Substitutions in a minibinder against RibD

The surface that this binder covered was made entirely of loops. They belonged to RibD, a riboflavin biosynthesis protein from Actinomycetes, and they offered a mixture of exposed backbone, charged side chains and hydrophobic ones. Against them lay a 78-residue minibinder, touching the target with two helices and a C-terminal loop. Every structure and binding effect here was predicted by computation, not measured.

The target sequence was: MSKRPYVLASAAMSLDGFLDDTSQERLLLSSPEDFARVDQVRAGVDAILVGANTIRTDNPRLLSRSGPSPVKVTLTTSGKLDPAAKFFTTGDVAKLVYAASPAVPELSASLGDAATVVDAGDPVDVHRVLADLAERGIGRLMVEGGSAIHTLFLTEDVVDELHLVVAPFFVGQREAPRFVGAGRFPQGRLMLVETRQLGDVVLLRYLAGRAARDHRRLREAVELAERCPPSTTFRVGAVITDAADNVLATGFSGETDPHDHAEEVALAKLGRDPRLAEATIYSSLEPCSERASRPITCTQHILDAGIPRVVFAWREPDVFVHAQGAELLRAAGREVVEIPELAPLVRQANRHLPGVD

The starting binder was: GREEEAERLKRRFAALFEEHMAVVRAIKAVAANRSLSRRERRRILRELERIKDILRPILRALYREILPLDPEVTGPFD

A model of the two together, with the target as the first chain:
Amino acid sequence: MSKRPYVLASAAMSLDGFLDDTSQERLLLSSPEDFARVDQVRAGVDAILVGANTIRTDNPRLLSRSGPSPVKVTLTTSGKLDPAAKFFTTGDVAKLVYAASPAVPELSASLGDAATVVDAGDPVDVHRVLADLAERGIGRLMVEGGSAIHTLFLTEDVVDELHLVVAPFFVGQREAPRFVGAGRFPQGRLMLVETRQLGDVVLLRYLAGRAARDHRRLREAVELAERCPPSTTFRVGAVITDAADNVLATGFSGETDPHDHAEEVALAKLGRDPRLAEATIYSSLEPCSERASRPITCTQHILDAGIPRVVFAWREPDVFVHAQGAELLRAAGREVVEIPELAPLVRQANRHLPGVD
Amino acid sequence: GREEEAERLKRRFAALFEEHMAVVRAIKAVAANRSLSRRERRRILRELERIKDILRPILRALYREILPLDPEVTGPFD
């Protein structure tokens, strides 16, 4: 399975769901506070993507003022792009154009050194685009639309996080571009993880797909820590899932023996289970890389089990040990996902430990 | 006997643990102290971190010595 970037889709829309009106002038949807937030988000991603139509209509720069500007990316079916557009002419950053196969030769010729043109299949295959971006070292991708791009990414189920800003007015124009068009969207509800007022607009932050599943399962692991008996050790919960997100086992600190760690308890319930080769383990705390009571750490147990993917909330604080669990897992080729927004809950469950605040 | 040895080791552990936690508290206090220059803060933190790195393996070794004598003992070094 090829890796792909973490995909953050970002859009601002009117109360009635439009990205713009039908006028020649760009509709101002956002507030100054939201512009500042978006600029910070741009500084935190490796690449930013807009559709070719957005380049033609809005002529955007796609730069950040609060940090490094991302690599600029666009998708095009027609291959009609003006090399004089600000997308190409501003910013000392790479510009990548993913084009439908038939458009590649003419587009390469017309853009020359202004951009790197990449064959994205016919029709354009978003999964191929994302795989190529990952090969180029892009770990986080921000997608800023327009309507066709948001529709493509959401219907292909490749969006991990959605930032949707709602502006306090109506457009009401049938021909105006909507946030998304018609399509076969993944079933199920997105996970709302933040609402925030930014002047007169509201930010809604949702998680989707694997990001939503990871957050949900990790929160279950965090909640399991509440079942830990009184102790002077870390209170940790763990959940193991198969490739289809079915729960295989759970565990928590001290479940059977006072020296048990959550991860080893969960693994012990499964034994040598072939499903572990495609499993994910969720642990509220970074799996230990040092322990005093037993010779084999939870990091080593995870490695020996062949589990390819590990998700945790709180890096073990550098009070009692020098924690290296995440680093050891990554060095062994395992995928490690940290969800630090859940870390406060883990800290709260472990307030009995001195010095961890 | 075994119980007397375990209690002796536990007293030594408790004394060193308090020293360790005093160092941890000092690290936090120095890191938050904006009255110190950047150079002074870095120098003091470097020394405190070195002391912490010396104390932790000693405490872990003591815990490992106590454990076979009192298997019910738990602690954050586990």

At the outset, the binder's first helix laid Phe17, Met21 and Val24 over a hydrophobic patch formed by target Val319, Phe320 and Pro354. Its second helix paired Lys52 and Arg56 with target Asp318, and Arg60 with target Glu290, then ran past target Ala292. Its terminal loop hydrogen-bonded to target Thr232, His259 and His261 and set Pro76 and Phe77 against target Phe320. This was the first working design, meaning the best so far, from which a mutant was made and against which it was judged.

1. The Y63D, F77R mutant was predicted to lose much of its affinity for the target. In the working design, binder Tyr63 had rested on target Ala292, while binder Phe77 lay against target Phe320 and shared a backbone hydrogen bond with Ala292. The mutant could not be placed reliably, so we had no new contacts to read. Putting charges where aromatic rings had covered nonpolar surface was a plausible cause.

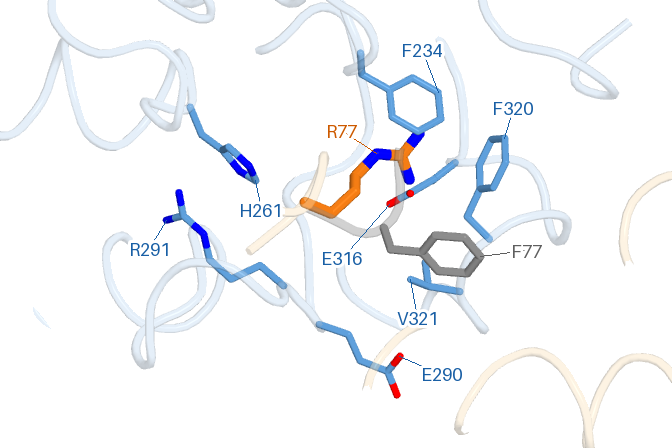
F77R is overlaid on the earlier pose near target Glu290, Phe320 and Val321, with the old side chain gray, the new one orange and target residues blue. Only one of the repeated predictions is pictured each time, with dashes for its possible hydrogen bonds; the description keeps to bonds found in a majority of the models.

2. When binding was modelled for K28R with F77W, the mutant bound about as strongly as the working design. Binder Arg28 kept the lysine's hydrogen bond to the backbone of target Gly355 and added packing there. Binder Trp77, however, only grazed target Phe320 and Val321, and the backbone bond to target Ala292 was gone. A gain and a loss may have cancelled, and the working design stayed as it was.

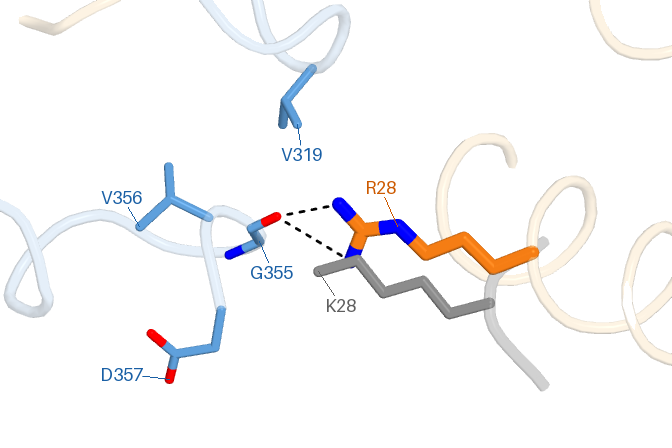
K28R is shown with target Val319, Gly355, Val356 and Asp357.

3. According to the model, V24I, Y63A and R64H together probably impaired recognition severely. Binder Val24 had touched target Val319, binder Tyr63 had covered target Ala292, and binder Arg64 had hydrogen-bonded to the target backbone at Arg291 and Ala292. No dependable complex emerged. Alanine removed a ring and histidine lacked arginine's reach, so the hold on that loop may have weakened, though the blame could not be divided.

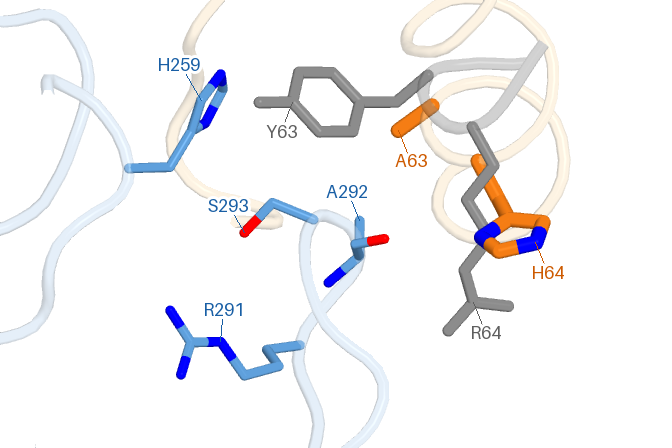
R64H and Y63A appear beside target His259, Arg291, Ala292 and Ser293.

4. K52I with L67F was expected to cost a great deal of affinity. Binder Lys52 had held target Asp318 by a salt bridge and a hydrogen bond to its backbone, and binder Leu67 had fitted against target His259 and Ser293. The mutant's position was uncertain. Isoleucine's side chain could supply neither polar interaction, and phenylalanine may have been too bulky for the leucine's place.

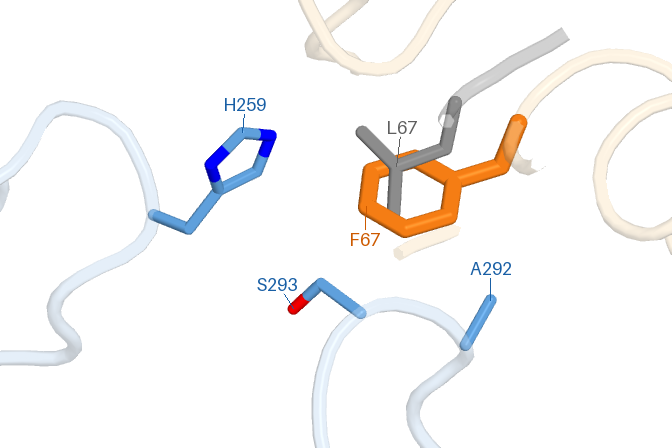
L67F is shown with target His259, Ala292 and Ser293.

5. For R60A with P71L, computed binding was far weaker than that of the working design. Binder Arg60 had formed a salt bridge with target Glu290, whereas binder Pro71 had merely brushed target His259. With no trustworthy placement, we could only infer a cause: alanine may have left Glu290 without a partner, or losing proline may have loosened the terminal loop.

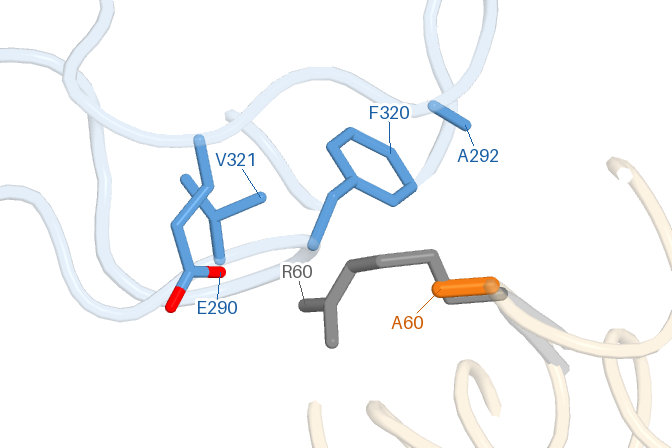
R60A is overlaid on the earlier pose near target Glu290, Ala292, Phe320 and Val321.

6. In the model, K28R, E40R and R60M probably enhanced recognition of the target. Binder Met60 gave up the salt bridge and instead lay along target Glu290, Arg291 and Ala292, suggesting that a long nonpolar chain could stand in for the charge. Binder Arg28 again added packing on target Gly355, while position 40 made no lasting contact before or after. No single substitution could claim the gain, and all three entered the working design.

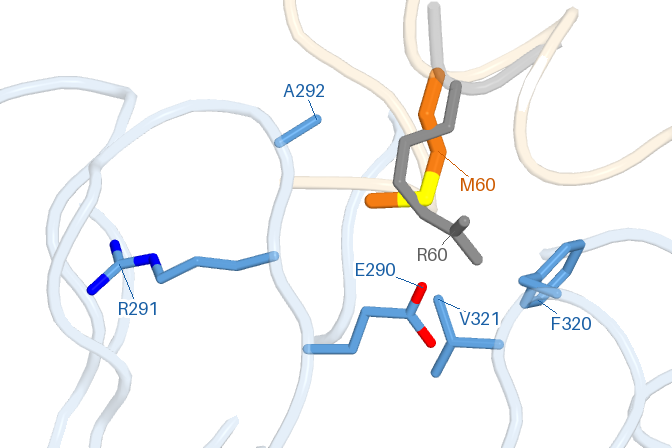
R60M appears with target Glu290, Arg291 and Ala292.

7. The R28L, R56L, Y63N mutant was predicted to suffer a large drop in affinity. Binder Arg28 had bonded to target Gly355, binder Arg56 had lain across target Phe320 and Val321, and binder Tyr63 had covered target Ala292 and Ser293. The new contacts could not be established. Leucine could not have made Arg28's hydrogen bond, and asparagine offered much less surface than tyrosine, so either might have contributed.

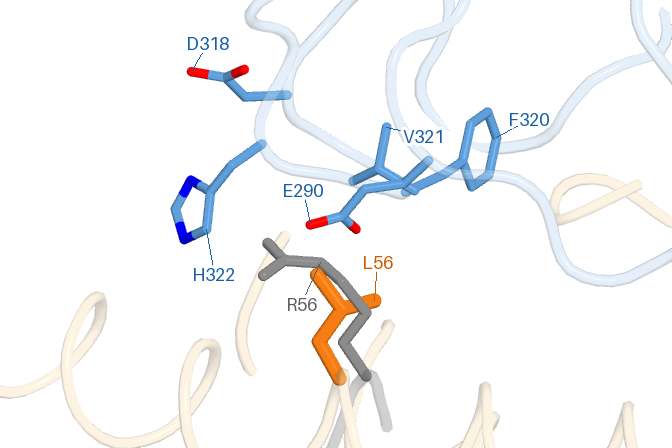
R56L is shown among target Glu290, Asp318, Phe320, Val321 and His322.

8. With I51R and R56Q, the modelled mutant bound more strongly than the working design. Where binder Arg56 had leaned on target Phe320 and Val321, Gln56 stayed against Val321 and hydrogen-bonded to target Glu290. Its amide may have suited an acid that had lost its salt bridge to the binder. Position 51 had no persistent target contact either way, although an indirect effect remained possible. Both substitutions were carried forward.

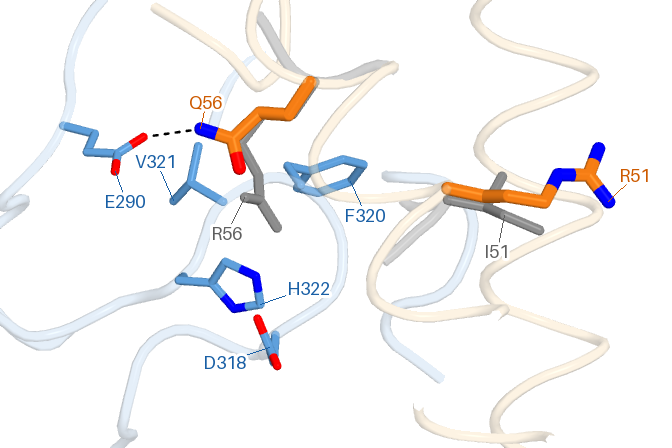
R56Q and I51R are shown with target Glu290, Asp318, Phe320 and Val321.

9. By the model's account, R28K with P76L probably did great harm to recognition. Binder Lys28 kept the hydrogen bond to target Gly355 but lost the packing. Binder Leu76 reached beyond target Phe320 to Phe234, Leu353 and Pro354, yet neighbouring binder Gly75 lost its backbone bond to target Thr232. Proline's rigid ring may have shaped the loop in a way that extra hydrophobic contact could not replace.

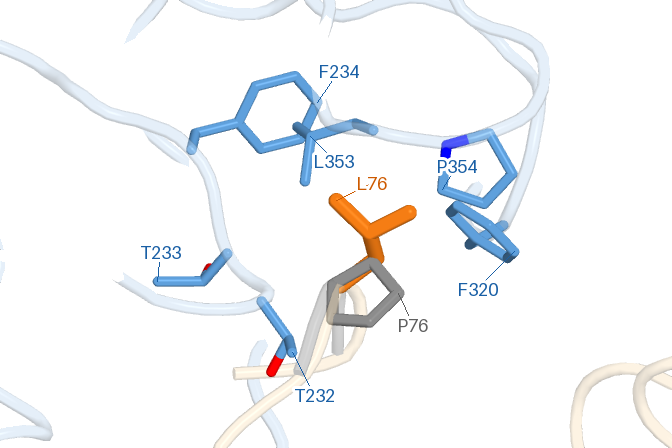
P76L appears among target Thr232, Phe234, Phe320, Leu353 and Pro354.

10. The R28A, Q56M, L67T mutant was expected to lose affinity heavily. Binder Ala28 no longer held target Gly355, and binder Thr67 let go of target His259 and Ser293. Binder Met56 lay against target Phe320, Val321 and His322 but gave up the hydrogen bond to Glu290. The added packing apparently could not offset losses spread over both helices.

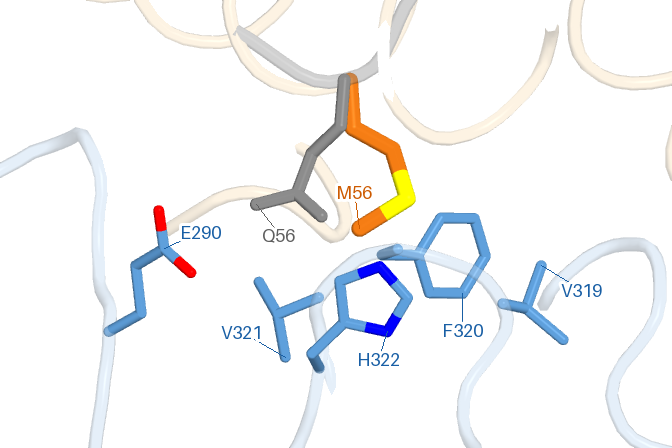
Q56M is shown with target Glu290, Phe320, Val321 and His322.

11. For F17M, V73T and G75T, predicted binding was stronger than that of the working design. Binder Met17 stayed on target Phe320 but no longer touched Pro354. Binder Thr73 and Thr75 kept their predecessors' backbone bonds, the former to target His259 and the latter to target Thr232 and Thr233. The gains lay nearby: binder Tyr63 and Pro71 hydrogen-bonded to target His259, and binder Thr74 met target Ser231, although binder Phe77 and Asp78 shed some contacts. Perhaps the threonines helped settle the loop. All three substitutions joined the working design.

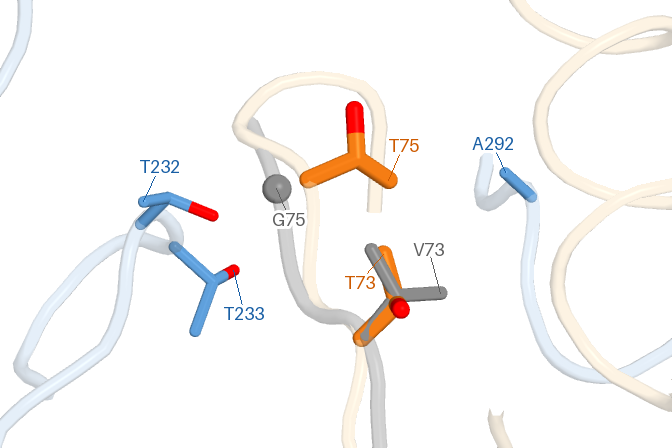
G75T and V73T appear with target Thr232, Thr233 and Ala292.

12. The model indicated that M21V, K52T and F77I probably weakened recognition sharply. Binder Val21 kept target Pro354 but lost Val319, and binder Thr52 lost the lysine's whole hold on target Asp318 and Val319. Binder Ile77 still touched target Phe320, without the backbone bond to Ala292. The bond from binder Gln56 to target Glu290 also disappeared. These shorter, branched side chains seemed to lack the necessary reach.

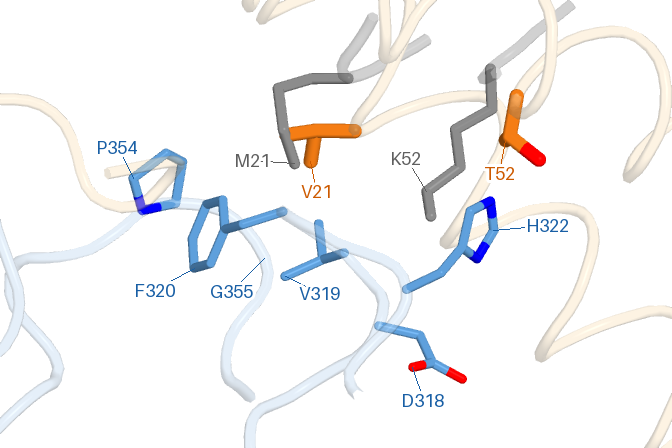
M21V and K52T are shown with target Asp318, Val319, Phe320 and Pro354.

13. R28K, Q56E and F77H were computed to lower affinity greatly. Binder Arg28 had engaged target Gly355, binder Gln56 had bonded to target Glu290, and binder Phe77 had rested on target Phe320. No reliable arrangement was found for the mutant. Glutamate at position 56 would have faced another acid, and histidine was a more polar partner for Phe320, so either could have hurt.

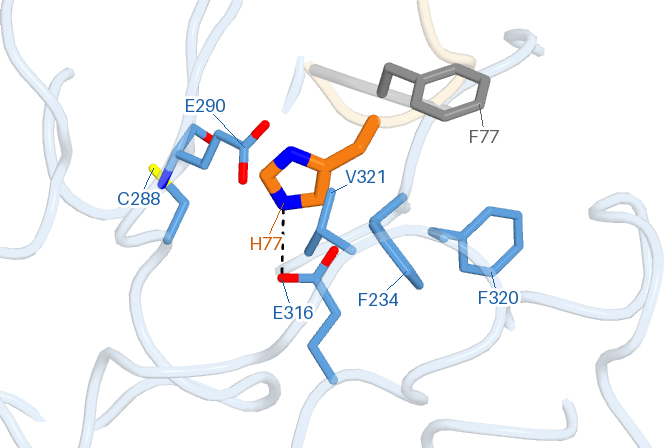
F77H appears among target Phe234, Glu290, Phe320 and Val321.

14. When R28K, E72Y and P76L were assessed, the mutant was predicted to bind far less strongly than the working design. Binder Lys28 again lost packing on target Gly355, and binder Tyr72, like the glutamate before it, only skimmed target Pro258. Binder Leu76 added target Thr233, Leu353 and Pro354 to the proline's contacts, but binder Thr75 lost its backbone bond to target Thr232, and binder Lys52 its salt bridge with target Asp318. This echoed mutant 9, though in both cases P76L came with R28K.

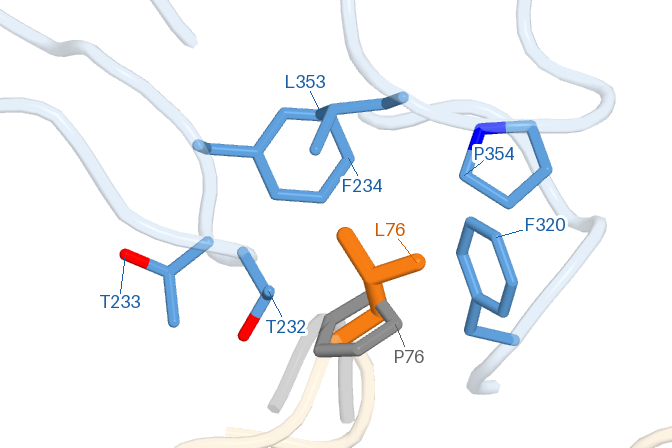
P76L is shown with target Thr232, Thr233, Phe320, Leu353 and Pro354.

15. According to the model, R28K, T74N and T75S probably impaired recognition. Binder Lys28 retained only its hydrogen bond to target Gly355. Binder Asn74 bonded to the backbone of target Pro258 but gave up threonine's side-chain bonds to target Thr232 and its contact with Ser231. Binder Ser75 held target Thr233 alone, and binder Tyr63 and Thr73 lost their bonds to target His259. The threonines seemed to support this network better than their polar substitutes did.

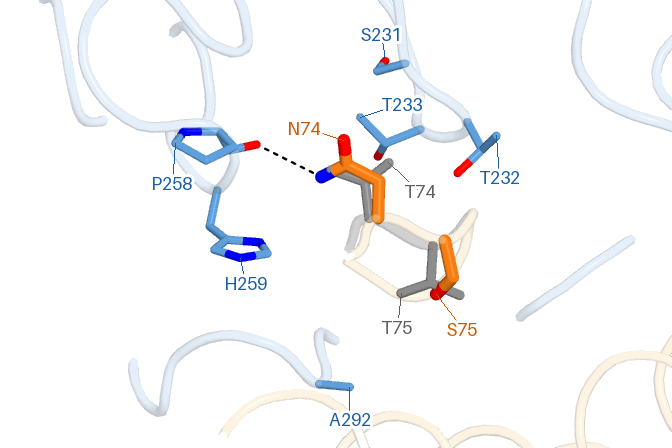
T74N and T75S appear with target Ser231, Thr232, Thr233, Pro258 and His259.

16. The D53S, I54R, I58R mutant was expected to keep roughly the affinity of the working design. None of these positions on the binder's second helix made sustained target contact before or after, which probably explained the tolerance. A few contacts shifted elsewhere with little net effect, and the substitutions were not retained.

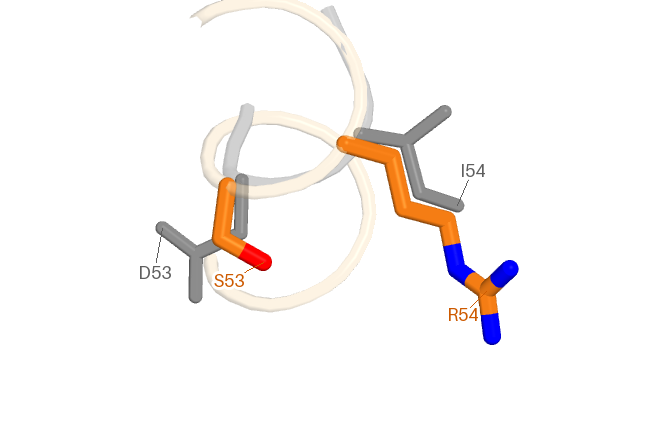
D53S and I54R are shown, with no target residue near enough to be drawn.

The best design overall was therefore mutant 11, which carried F17M, K28R, E40R, I51R, R56Q, R60M, V73T and G75T. It was predicted to bind far better than the starting binder, and its interface was modelled with confidence.

Its sequence was: GREEEAERLKRRFAALMEEHMAVVRAIRAVAANRSLSRRRRRRILRELERRKDILQPILMALYREILPLDPETTTPFD

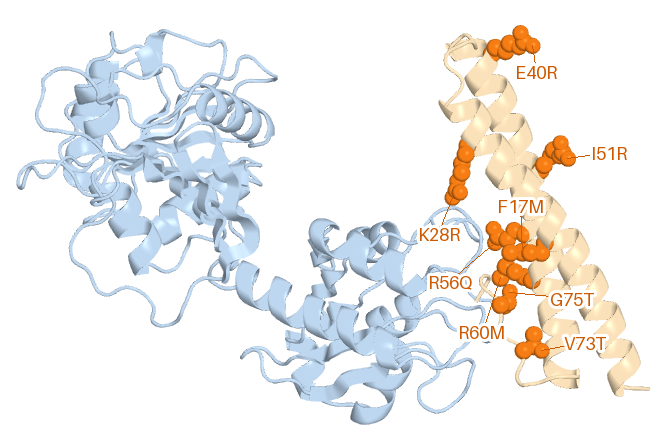
The whole final complex is shown with the target pale blue, the binder pale orange and the side chains that differ from the start as orange spheres.

So what did this target want? Substitutions always came in groups, so each preference was an inference. On the binder's first helix, the predictions favored hydrophobic side chains at 17, 21 and 24 over target Val319, Phe320 and Pro354, with arginine at 28 reaching target Gly355. On the second, they favored lysine at 52 for target Asp318, a neutral amide at 56 for target Glu290, and methionine at 60 along target Arg291 and Ala292. Binder Tyr63, Arg64 and Leu67 supplied a ring, a long hydrogen-bond donor and an aliphatic chain around target Ala292, Ser293 and His259. In the terminal loop, the favored pattern was threonine at 73 through 75, bonding largely through the backbone, followed by proline and phenylalanine against target Phe320.

The predictions went against mutants that cut back the side chains at binder positions 52 or 63, placed an acid opposite target Glu290, put a charged or small polar residue at 77, or traded Pro76 for leucine. Changes at 53, 54 and 58, away from the interface, were tolerated together. Above all, the predictions favored hydrophobic packing that left the hydrogen bonds to the target's loops largely in place.